Tuning an antibody Fv against a Niallia FxLYD domain protein

The target is an FxLYD domain-containing protein from Niallia, possibly just one domain of it. Its site is a set of strands and flanking loops that mixes charged, polar and aromatic side chains.

Target sequence: MWNSVTNDTSVATVATNTPKTSKGTLVLEDTNCKSDGEYTYMTGFVKNIDDYSHSFIELKGVLKDSQGNVLNTETTYAVGSEQLQPNERKDYEIMMQTVEGSSDCSYSISNFD

Starting antibody Fv: VH: EVQLEQSGAELMKPGASVKISCKATGYIFTYYNLEWIKQRPGHSLEWIGEIDPDDGEEYYNEKVKGKVTFTADASSNTAYMQLSSLTSEDSAVYYCARGSASGRYWGQGTTLTVSS VL: DIELTQSPATLSVTPGDSVSLSCRASQSVRNYLHWYQQKSHESPRLLIKYTKYLSSGIPSRFSGSGSGTDFTLSINSVETEDFGVYFCQQAKQGAKTFGGGTKLDIK

Backbone model:
Amino acid sequence: MWNSVTNDTSVATVATNTPKTSKGTLVLEDTNCKSDGEYTYMTGFVKNIDDYSHSFIELKGVLKDSQGNVLNTETTYAVGSEQLQPNERKDYEIMMQTVEGSSDCSYSISNFD
Amino acid sequence: EVQLEQSGAELMKPGASVKISCKATGYIFTYYNLEWIKQRPGHSLEWIGEIDPDDGEEYYNEKVKGKVTFTADASSNTAYMQLSSLTSEDSAVYYCARGSASGRYWGQGTTLTVSS
Amino acid sequence: DIELTQSPATLSVTPGDSVSLSCRASQSVRNYLHWYQQKSHESPRLLIKYTKYLSSGIPSRFSGSGSGTDFTLSINSVETEDFGVYFCQQAKQGAKTFGGGTKLDIK
């Protein structure tokens, strides 16, 4: 897996067009991370490649420093009580307050039903 | 038939270290984060943190920084919590649980007693 | 850390009464609030997830409501098996803190 980094002095950008993570049969697509200086945004789509629908698809956004220390975390839902059907995908956005000293942002599927 | 089975009760002296285990069965271990929760006698539940067994990422309550270390062994479907430099404040029941949103599966608890 | 304040600390009722338990957050947790029941010598049990969604196998006499900072667990017509301690938990940000609990006792 190749890593790409956009050289922004406040936020590391996760490579787009490379699926970064999965949890079970849920995958993230078209992932991106950027900061406007006040807020950091982690965006993309969650796709259900399972034969079953899933709900309450939870994402954890994480801001880290250059040494990999976790500076803050935030939870959001790509999908709430509604069902994400097989082969459907849903856009998501994790919005976190930018933390001074952060140089990496990551996010993953942290839970699903 | 999801089960989280924890290691047995521990009696320890101040200053020692202890490692508590949580073995998961009935589901794919790497699909869900595993959380650790502390409960002192007569006190509420205290979230210690969680580990993602898929990539090994660890998330701790700031209050336990330097006290606790999580690990997970996917080959044995077992998560571990190590507590160091034990004091009487560490005497509690410790639970593992599967994910906060799907925390309907809890281990049976491990009682730790730290006495001089 | 986001603090959760539960009230009352203890609530004594007769079976058949209807009750409401309060949980207040120090800052908004949106709907990321869960409720647990713990009986003596047992592990906690998830009752309600995300403010209002009943966990599998939980009787419909339990319900949850609220948003932001103020949340309520309601039990319609309390039964003898409902006595125990109830905890709220936020899962929005940082450490996933619990409230201090409300003990539901028989009167």
């Amino acid at each position: 897996m190749w890593n790409s980094v956009t050289n922004d002095t406040s936020v590391a950008t996760v490579a787009t067009n490379t699926p970064k993570t999965s949890k079970g049969t849920l995958v993230l697509e078209d992932t991106n991370c950027k900061s406007d200086g006040e807020y950091t945004y982690m965006t993309g789509f969650v796709k259900n490649i399972d034969d079953y629908s899933h709900s309450f698809i939870e994402l954890k956004g994480v801001l880290k420093d250059s040494q990999g220390n976790v500076l803050n975390t935030e939870t959001t839902y790509a999908v709430g009580s509604e069902q994400l059907q097989p082969n459907e995908r849903k856009d998501y956005e994790i919005m976190m307050q930018t933390v001074e000293g952060s140089s990496d942002c990551s996010y993953s599927i942290s839970n699903f039903d | 038939e999801v089960q989280l089975e924890q290691s047995g009760a521990e009696l320890m002296k101040p200053g020692a270290s202890v490692k508590i285990s949580c073995k998961a069965t009935g589901y794919i271990f790497t699909y869900y984060n595993l959380e650790w929760i502390k409960q002192r006698p007569g006190h509420s539940l205290e979230w210690i943190g969680e580990i993602d067994p898929d990539d090994g990422e660890e998330y701790y309550n700031e209050k336990v920084k330097g006290k606790v270390t999580f690990t997970a062994d996917a080959s044995s479907n077992t998560a571990y919590m190590q507590l160091s430099s034990l004091t009487s404040e560490d005497s509690a029941v410790y639970y593992c649980a599967r994910g906060s949103a799907s925390g309907r599966y809890w281990g049976q608890g491990t009682t730790l007693t730290v006495s001089s | 850390d986001i603090e959760l304040t539960q009230s009352p600390a203890t609530l004594s009722v007769t079976p058949g009464d209807s009750v409401s338990l309060s949980c207040r957050a120090s800052q908004s947790v949106r709907n990321y609030l869960h409720w647990y029941q713990q009986k003596s010598h047992e592990s906690p049990r998830l009752l309600i997830k995300y403010t209002k969604y009943l966990s599998s196998g939980i009787p419909s006499r339990f319900s949850g409501s609220g948003s932001g900072t103020d949340f309520t667990l309601s039990i319609n017509s309390v039964e003898t098996e409902d006595f125990g301690v109830y905890f709220c938990q936020q899962a929005k940000q940082g450490a996933k803190t619990f409230g201090g609990g409300t003990k539901l006792d028989i009167k």

Nothing here is measured: all structures and effects on binding are computed predictions. Numbering runs sequentially along each chain, without an antibody scheme. Binder residues carry VH or VL, and unprefixed residues belong to the target.

At the start, VH forms salt bridges with K23, K60 and K64, while VL lies along E74 to Y77 and against F56. Each mutant is built on and compared with the template, the best design so far.

1. What comes of VH Y31->S + VH Y59->D + VL Y50->M? Result: the mutant is predicted to be damaging. VH D59, in CDR-H2, gains a salt bridge to K60 but gives up the tyrosine's contacts with V62, V70 and T73. VH S31 only grazes G24 and F112, while VL M50 still meets F56 and Y77. Lost packing may outweigh the new charge pair.

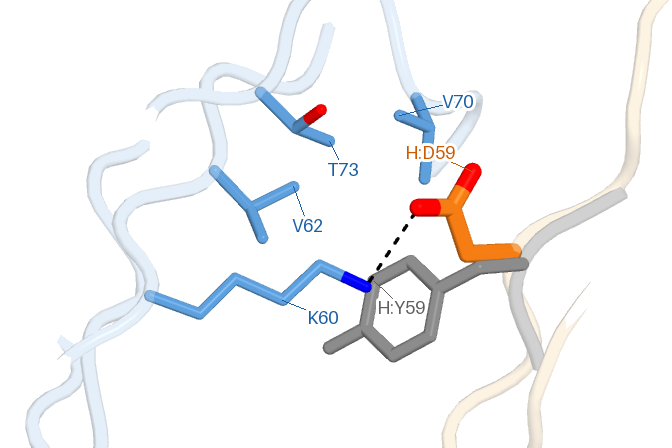
VH Y59->D near K60, V62, V70 and T73, with the old side chain gray, the new one orange and target residues blue. The close-ups each come from a single predicted structure, whose polar contacts are dashed; the discussion ignores those that don't recur across predictions.

2. How does VH Y32->W + VH Y59->F + VL Y32->R fare? Result: it is predicted to be very harmful. The original tyrosines cover F112, the V62 patch and T75 to Y77, respectively. The mutant cannot be placed reliably on the target, so there are no new contacts to show which swap matters.

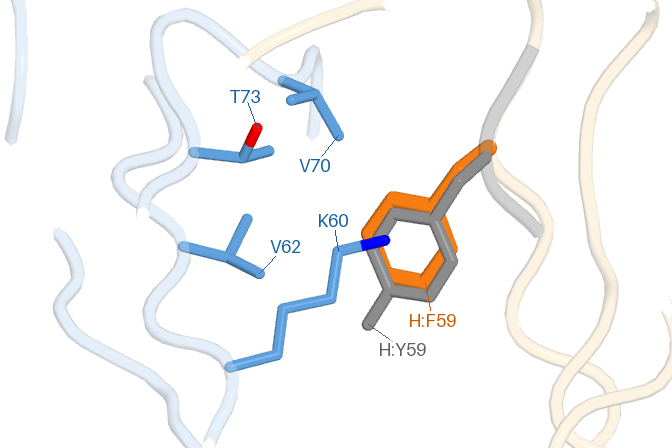
VH Y59->F with K60, V62, V70 and T73.

3. What about VH E57->D + VL Y32->P + VL Q93->L? Result: severe damage is predicted, and the binding mode becomes uncertain. Aspartate shortens the side chain that reached K64, and proline removes the CDR-L1 ring lying on T75 to Y77. Either could hurt, though neither is separated from the swap at VL Q93, which only brushed the target.

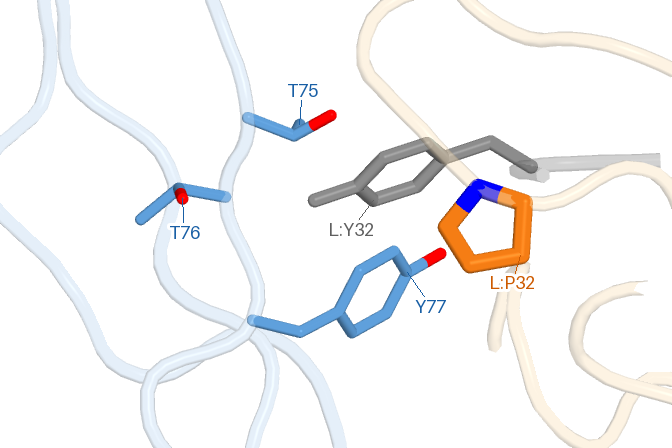
VL Y32->P beside T75, T76 and Y77.

4. What does VH S102->R do in CDR-H3? Result: this swap is predicted to be harmful. Serine hydrogen-bonds to N111. Arginine loses that bond and only skims D113, forming no salt bridge despite their opposite charges. A small polar side chain seems to fit this spot better.

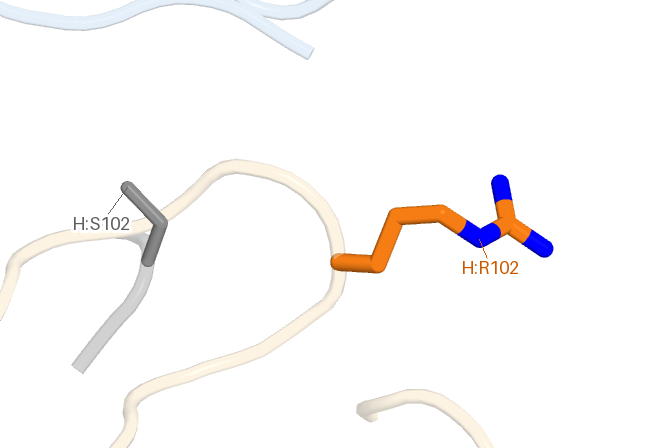
VH S102->R, with the old binder overlaid on the new pose and no target residue near enough to draw.

5. Where does VH D54->P + VH S102->L + VL Y32->F lead? Result: the combination is predicted to be highly damaging. VH L102 cannot make the serine's bond to N111, and VH P54 loses a faint touch on S22 and K23. VL F32 still covers T75 to Y77 but lacks the hydroxyl that bonded to the Y77 backbone. VH Y59 also leaves V70 and T73. The loss at VH 102 echoes mutant 4, without being isolated here.

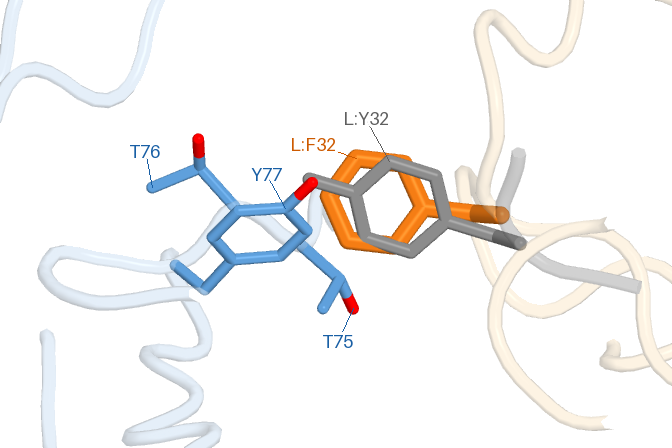
VL Y32->F against T75, T76 and Y77.

6. What happens with VH E57->L + VL Y53->M + VL Q93->L? Result: the prediction is strongly harmful, with no dependable placement of the Fv. Leucine cannot keep the VH salt bridge to K64, and methionine lacks the ring and hydroxyl that met F56 and S81. These are plausible costs, but their shares are unknown.

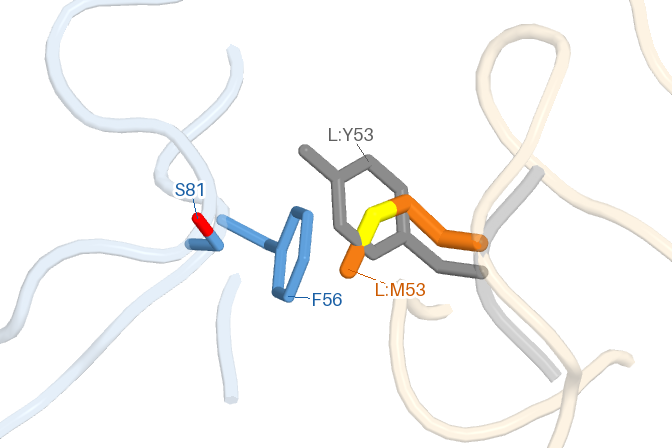
VL Y53->M near F56 and S81.

7. And VH Y59->I + VH G99->R + VL G94->E? Result: these swaps are predicted to be very damaging together. The ring over V62 and V70 goes, and charged side chains replace CDR3 glycines that sat lightly against N111 and T73. Crowding or unpaired charge could be responsible, but the modelled complex is too uncertain to tell.

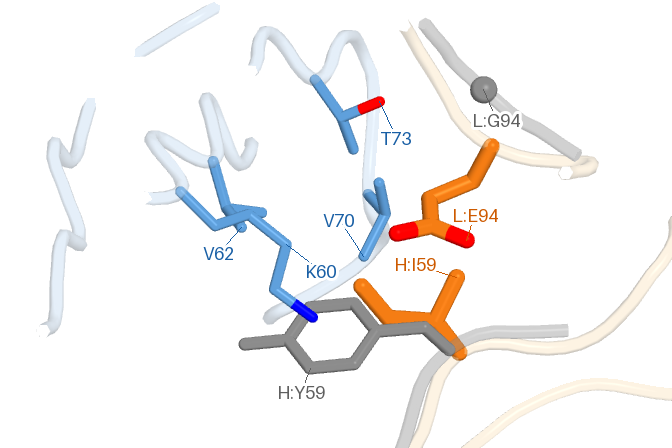
VH Y59->I and VL G94->E with K60, V62, V70 and T73.

8. What is the effect of VL Y53->V in CDR-L2? Result: valine is predicted to be damaging. It still touches F56 but loses both the packing and the hydrogen bond that tyrosine made with S81. The position appears to need enough reach to span both residues.

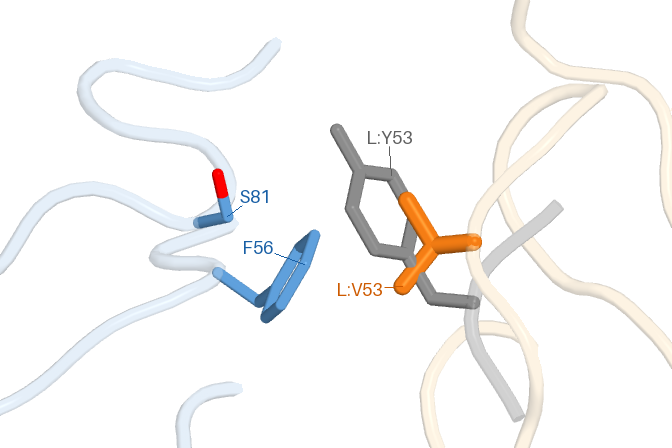
VL Y53->V beside F56 and S81.

9. How does VL Y32->F + VL K96->Y turn out? Result: the pair is predicted to be advantageous and becomes the template. VL K96, in CDR-L3, held a positive charge close to K60, and tyrosine replaces that likely repulsion with a hydrogen bond. VL F32 keeps its packing while losing the bond to the Y77 backbone, and VL R30 now engages E74 and the T75 backbone. Charge relief is an attractive explanation, though neither swap is tested alone.

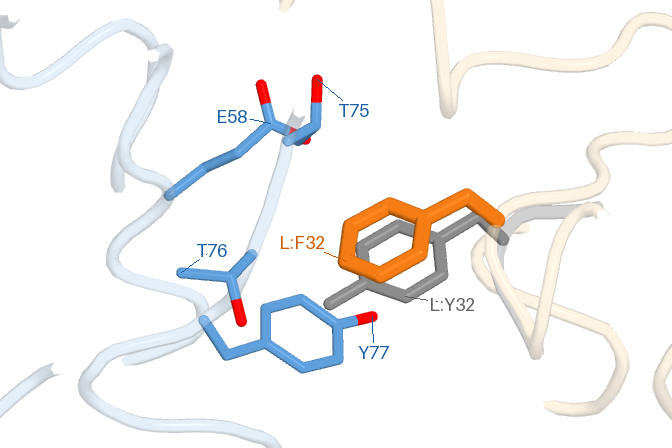
VL Y32->F with E58, T75, T76 and Y77.

10. What follows from VH Y32->W + VH D55->Y? Result: a harmful effect is predicted. Tryptophan stays on F112 and adds hydrogen bonds to N111 and the F112 backbone. However, the template has VH D52, D54 and D55 paired with K20, and those salt bridges all disappear. VH Y55 instead leans on K20 and bonds to the S22 backbone, which may be poor compensation.

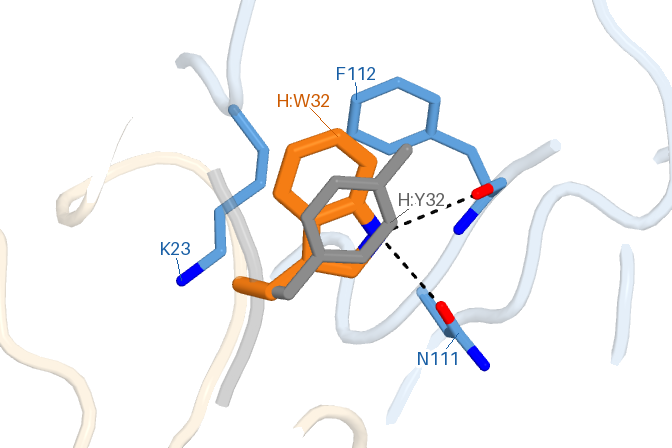
VH Y32->W near K23, N111 and F112.

11. What does VL G94->L do in CDR-L3? Result: the swap is predicted to be helpful and is carried forward. Leucine keeps the glycine's backbone hydrogen bond to T73 and adds side-chain contact with T73 and K60. It probably fills spare room, since threonine's methyl group and lysine's long stem both suit a nonpolar neighbor.

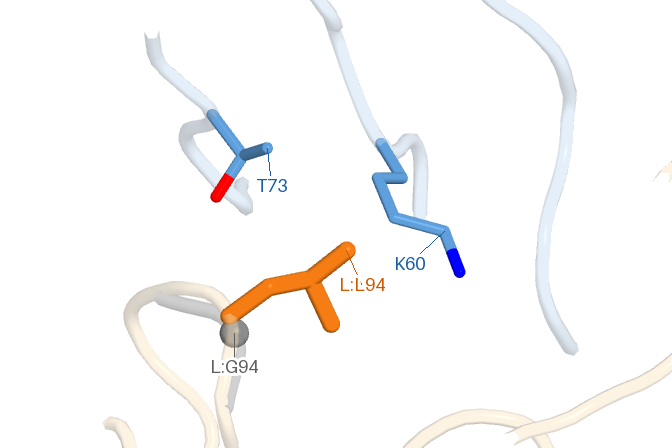
VL G94->L with K60 and T73.

12. What about VH A101->S + VH S102->W + VL K92->R? Result: the mutant is predicted to be severely damaging, and its position on the target is unresolved. Serine is a modest change near E58, and arginine preserves the charge that paired with E74. The bulky tryptophan near N111 is the natural suspect, given the earlier enlargements of VH S102.

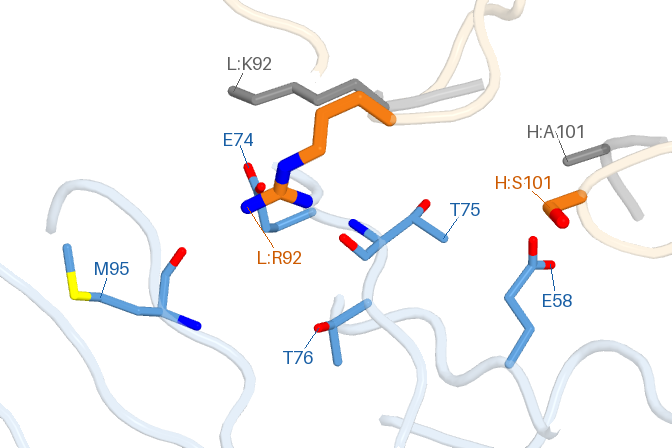
VL K92->R and VH A101->S overlaid on the template's pose, with E58, E74, T75, T76 and M95.

13. How does VH Y31->E + VH A101->S compare? Result: the pair is predicted to be tolerated, with no clear gain, so the template stays. VH E31 makes only glancing contact where tyrosine rested on G24 and F112. VH S101 gains a hydrogen bond to E58, and the VL Y96 bond to K60, absent from the current template, returns. Gains and losses may cancel, or all may be minor.

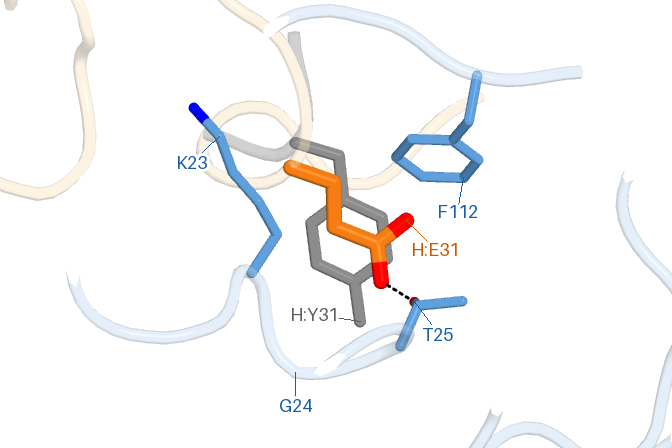
VH Y31->E near K23, G24, T25 and F112.

14. What comes of VH Y31->K + VL Y53->L? Result: great harm is predicted, and the Fv shifts on the target. VH K31 bonds to T25 and touches F112, but also lies against the like-charged K23. VL L53 keeps F56 and loses S81, as valine did, while VH D54 parts from K20. Either swap could drive the shift.

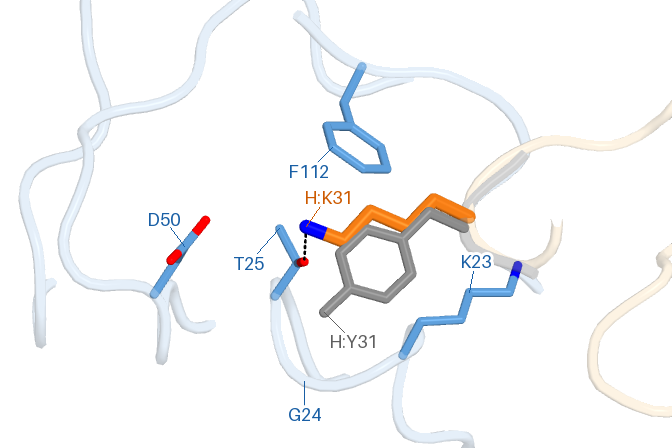
VH Y31->K with K23, G24, T25, D50 and F112.

15. Where does VL N31->V + VL Y50->F + VL Y53->H land? Result: the set is predicted to be harmful. VL V31 trades a hydrogen bond to Y77 for plain contact. VL F50 stays on F56 and Y77 but cannot hydrogen-bond to E58 as the template's tyrosine does, and VL H53 no longer reaches S81. This face seems to favor polar groups alongside the rings.

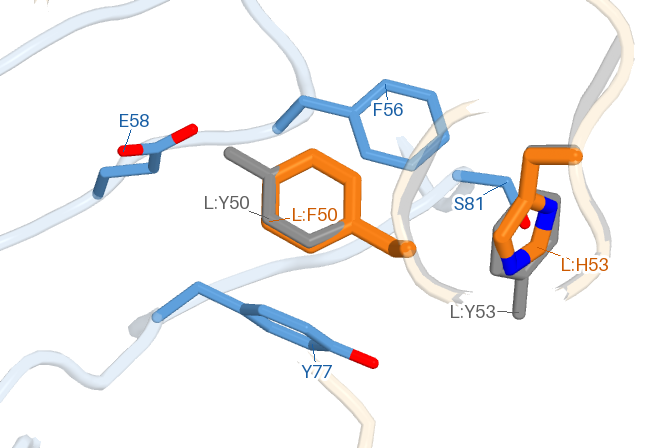
VL Y50->F and VL Y53->H among F56, E58, Y77 and S81.

16. What does VH D54->Q do in CDR-H2? Result: it is predicted to be harmless, with little change, and is not kept. Glutamine gives up the salt bridge to K20 and bonds to the S22 backbone. VH E57 picks up K20 in its place, suggesting that this loop's acids can cover for one another.

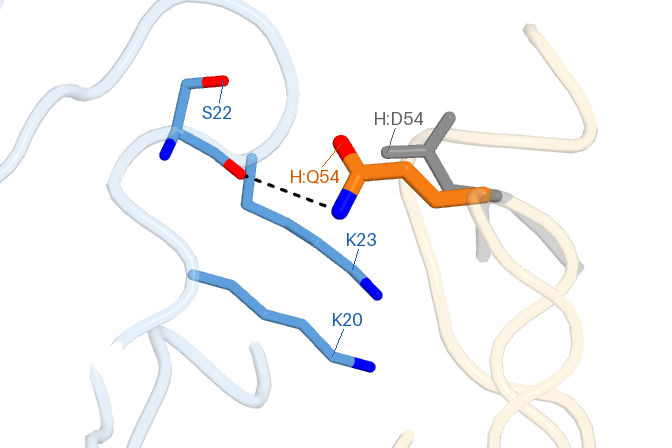
VH D54->Q near K20, S22 and K23.

17. What happens with VH N33->W + VH A101->S + VL K92->R? Result: the mutant is predicted to be advantageous and becomes the template. VH W33, in CDR-H1, trades a hydrogen bond to K23 for packing against S110, while the VH T30 backbone takes up K23. VH S101 bonds to E58, and VL R92 preserves the lysine's links to E74 and T75. VH E57 replaces VH D54 at K20, and VH Y31 leaves F112. No swap earns sole credit, but the two shared with mutant 12 are evidently compatible with a gain, which strengthens the case against VH S102->W.

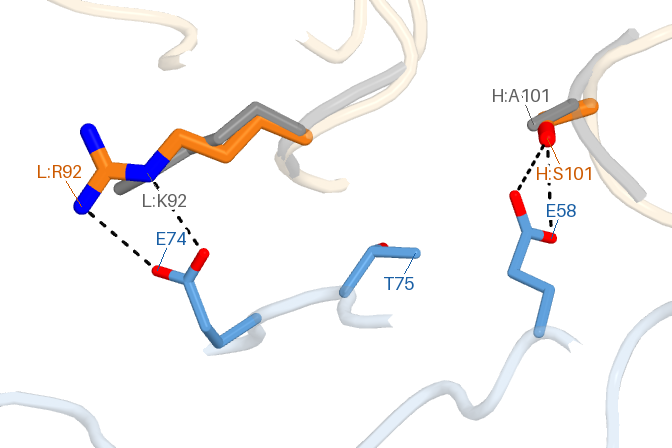
VL K92->R and VH A101->S with E58, E74 and T75.

The best design overall is mutant 17, predicted to be far better than the start, with a confidently modelled interface. It carries VH N33->W + VH A101->S + VL Y32->F + VL K92->R + VL G94->L + VL K96->Y.

Final sequence: VH: EVQLEQSGAELMKPGASVKISCKATGYIFTYYWLEWIKQRPGHSLEWIGEIDPDDGEEYYNEKVKGKVTFTADASSNTAYMQLSSLTSEDSAVYYCARGSSSGRYWGQGTTLTVSS VL: DIELTQSPATLSVTPGDSVSLSCRASQSVRNFLHWYQQKSHESPRLLIKYTKYLSSGIPSRFSGSGSGTDFTLSINSVETEDFGVYFCQQARQLAYTFGGGTKLDIK

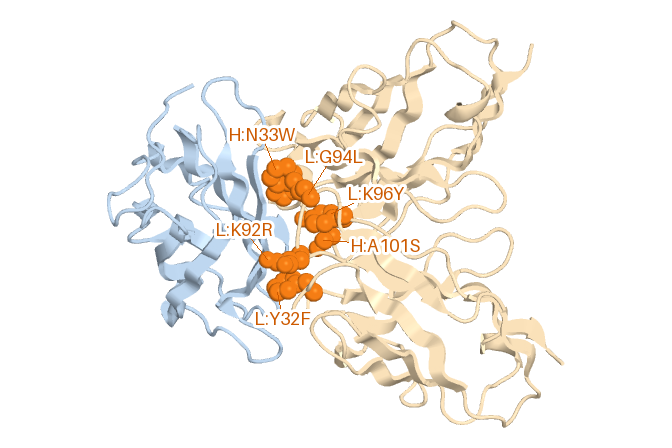
The whole final complex, with the target pale blue, the binder pale orange and side chains that differ from the start as orange spheres.

So what does this target want? The predictions favor acids in CDR-H2, where VH E50, D52, D55 and E57 meet K20, K23, K60 and K64, although the acid at VH 54 appears dispensable. They favor a positive charge at VL 30 and VL 92 for E74, and at VL 49 for D113. Near K60, they favor leucine at VL 94 and probably a neutral residue at VL 96, whose hydrogen bond comes and goes.

Aromatic side chains supply much of the packing in the preferred design: tyrosines at VL 50 and VL 53 around F56, phenylalanine at VL 32 over T75 to Y77, tyrosine at VH 59 over V62 and V70, tyrosine at VH 32 on F112, and tryptophan at VH 33 on S110. Serine at VH 101 and the VL Y50 hydroxyl partner E58, while the CDR-L3 backbone bonds to T73 and T75.

The predictions argue most directly against enlarging VH S102 or shortening VL Y53, since each hurts as a single swap. They also disfavor replacing VH Y59 or VH E57, or stripping the ring from VL 32, though that evidence comes only from combined swaps.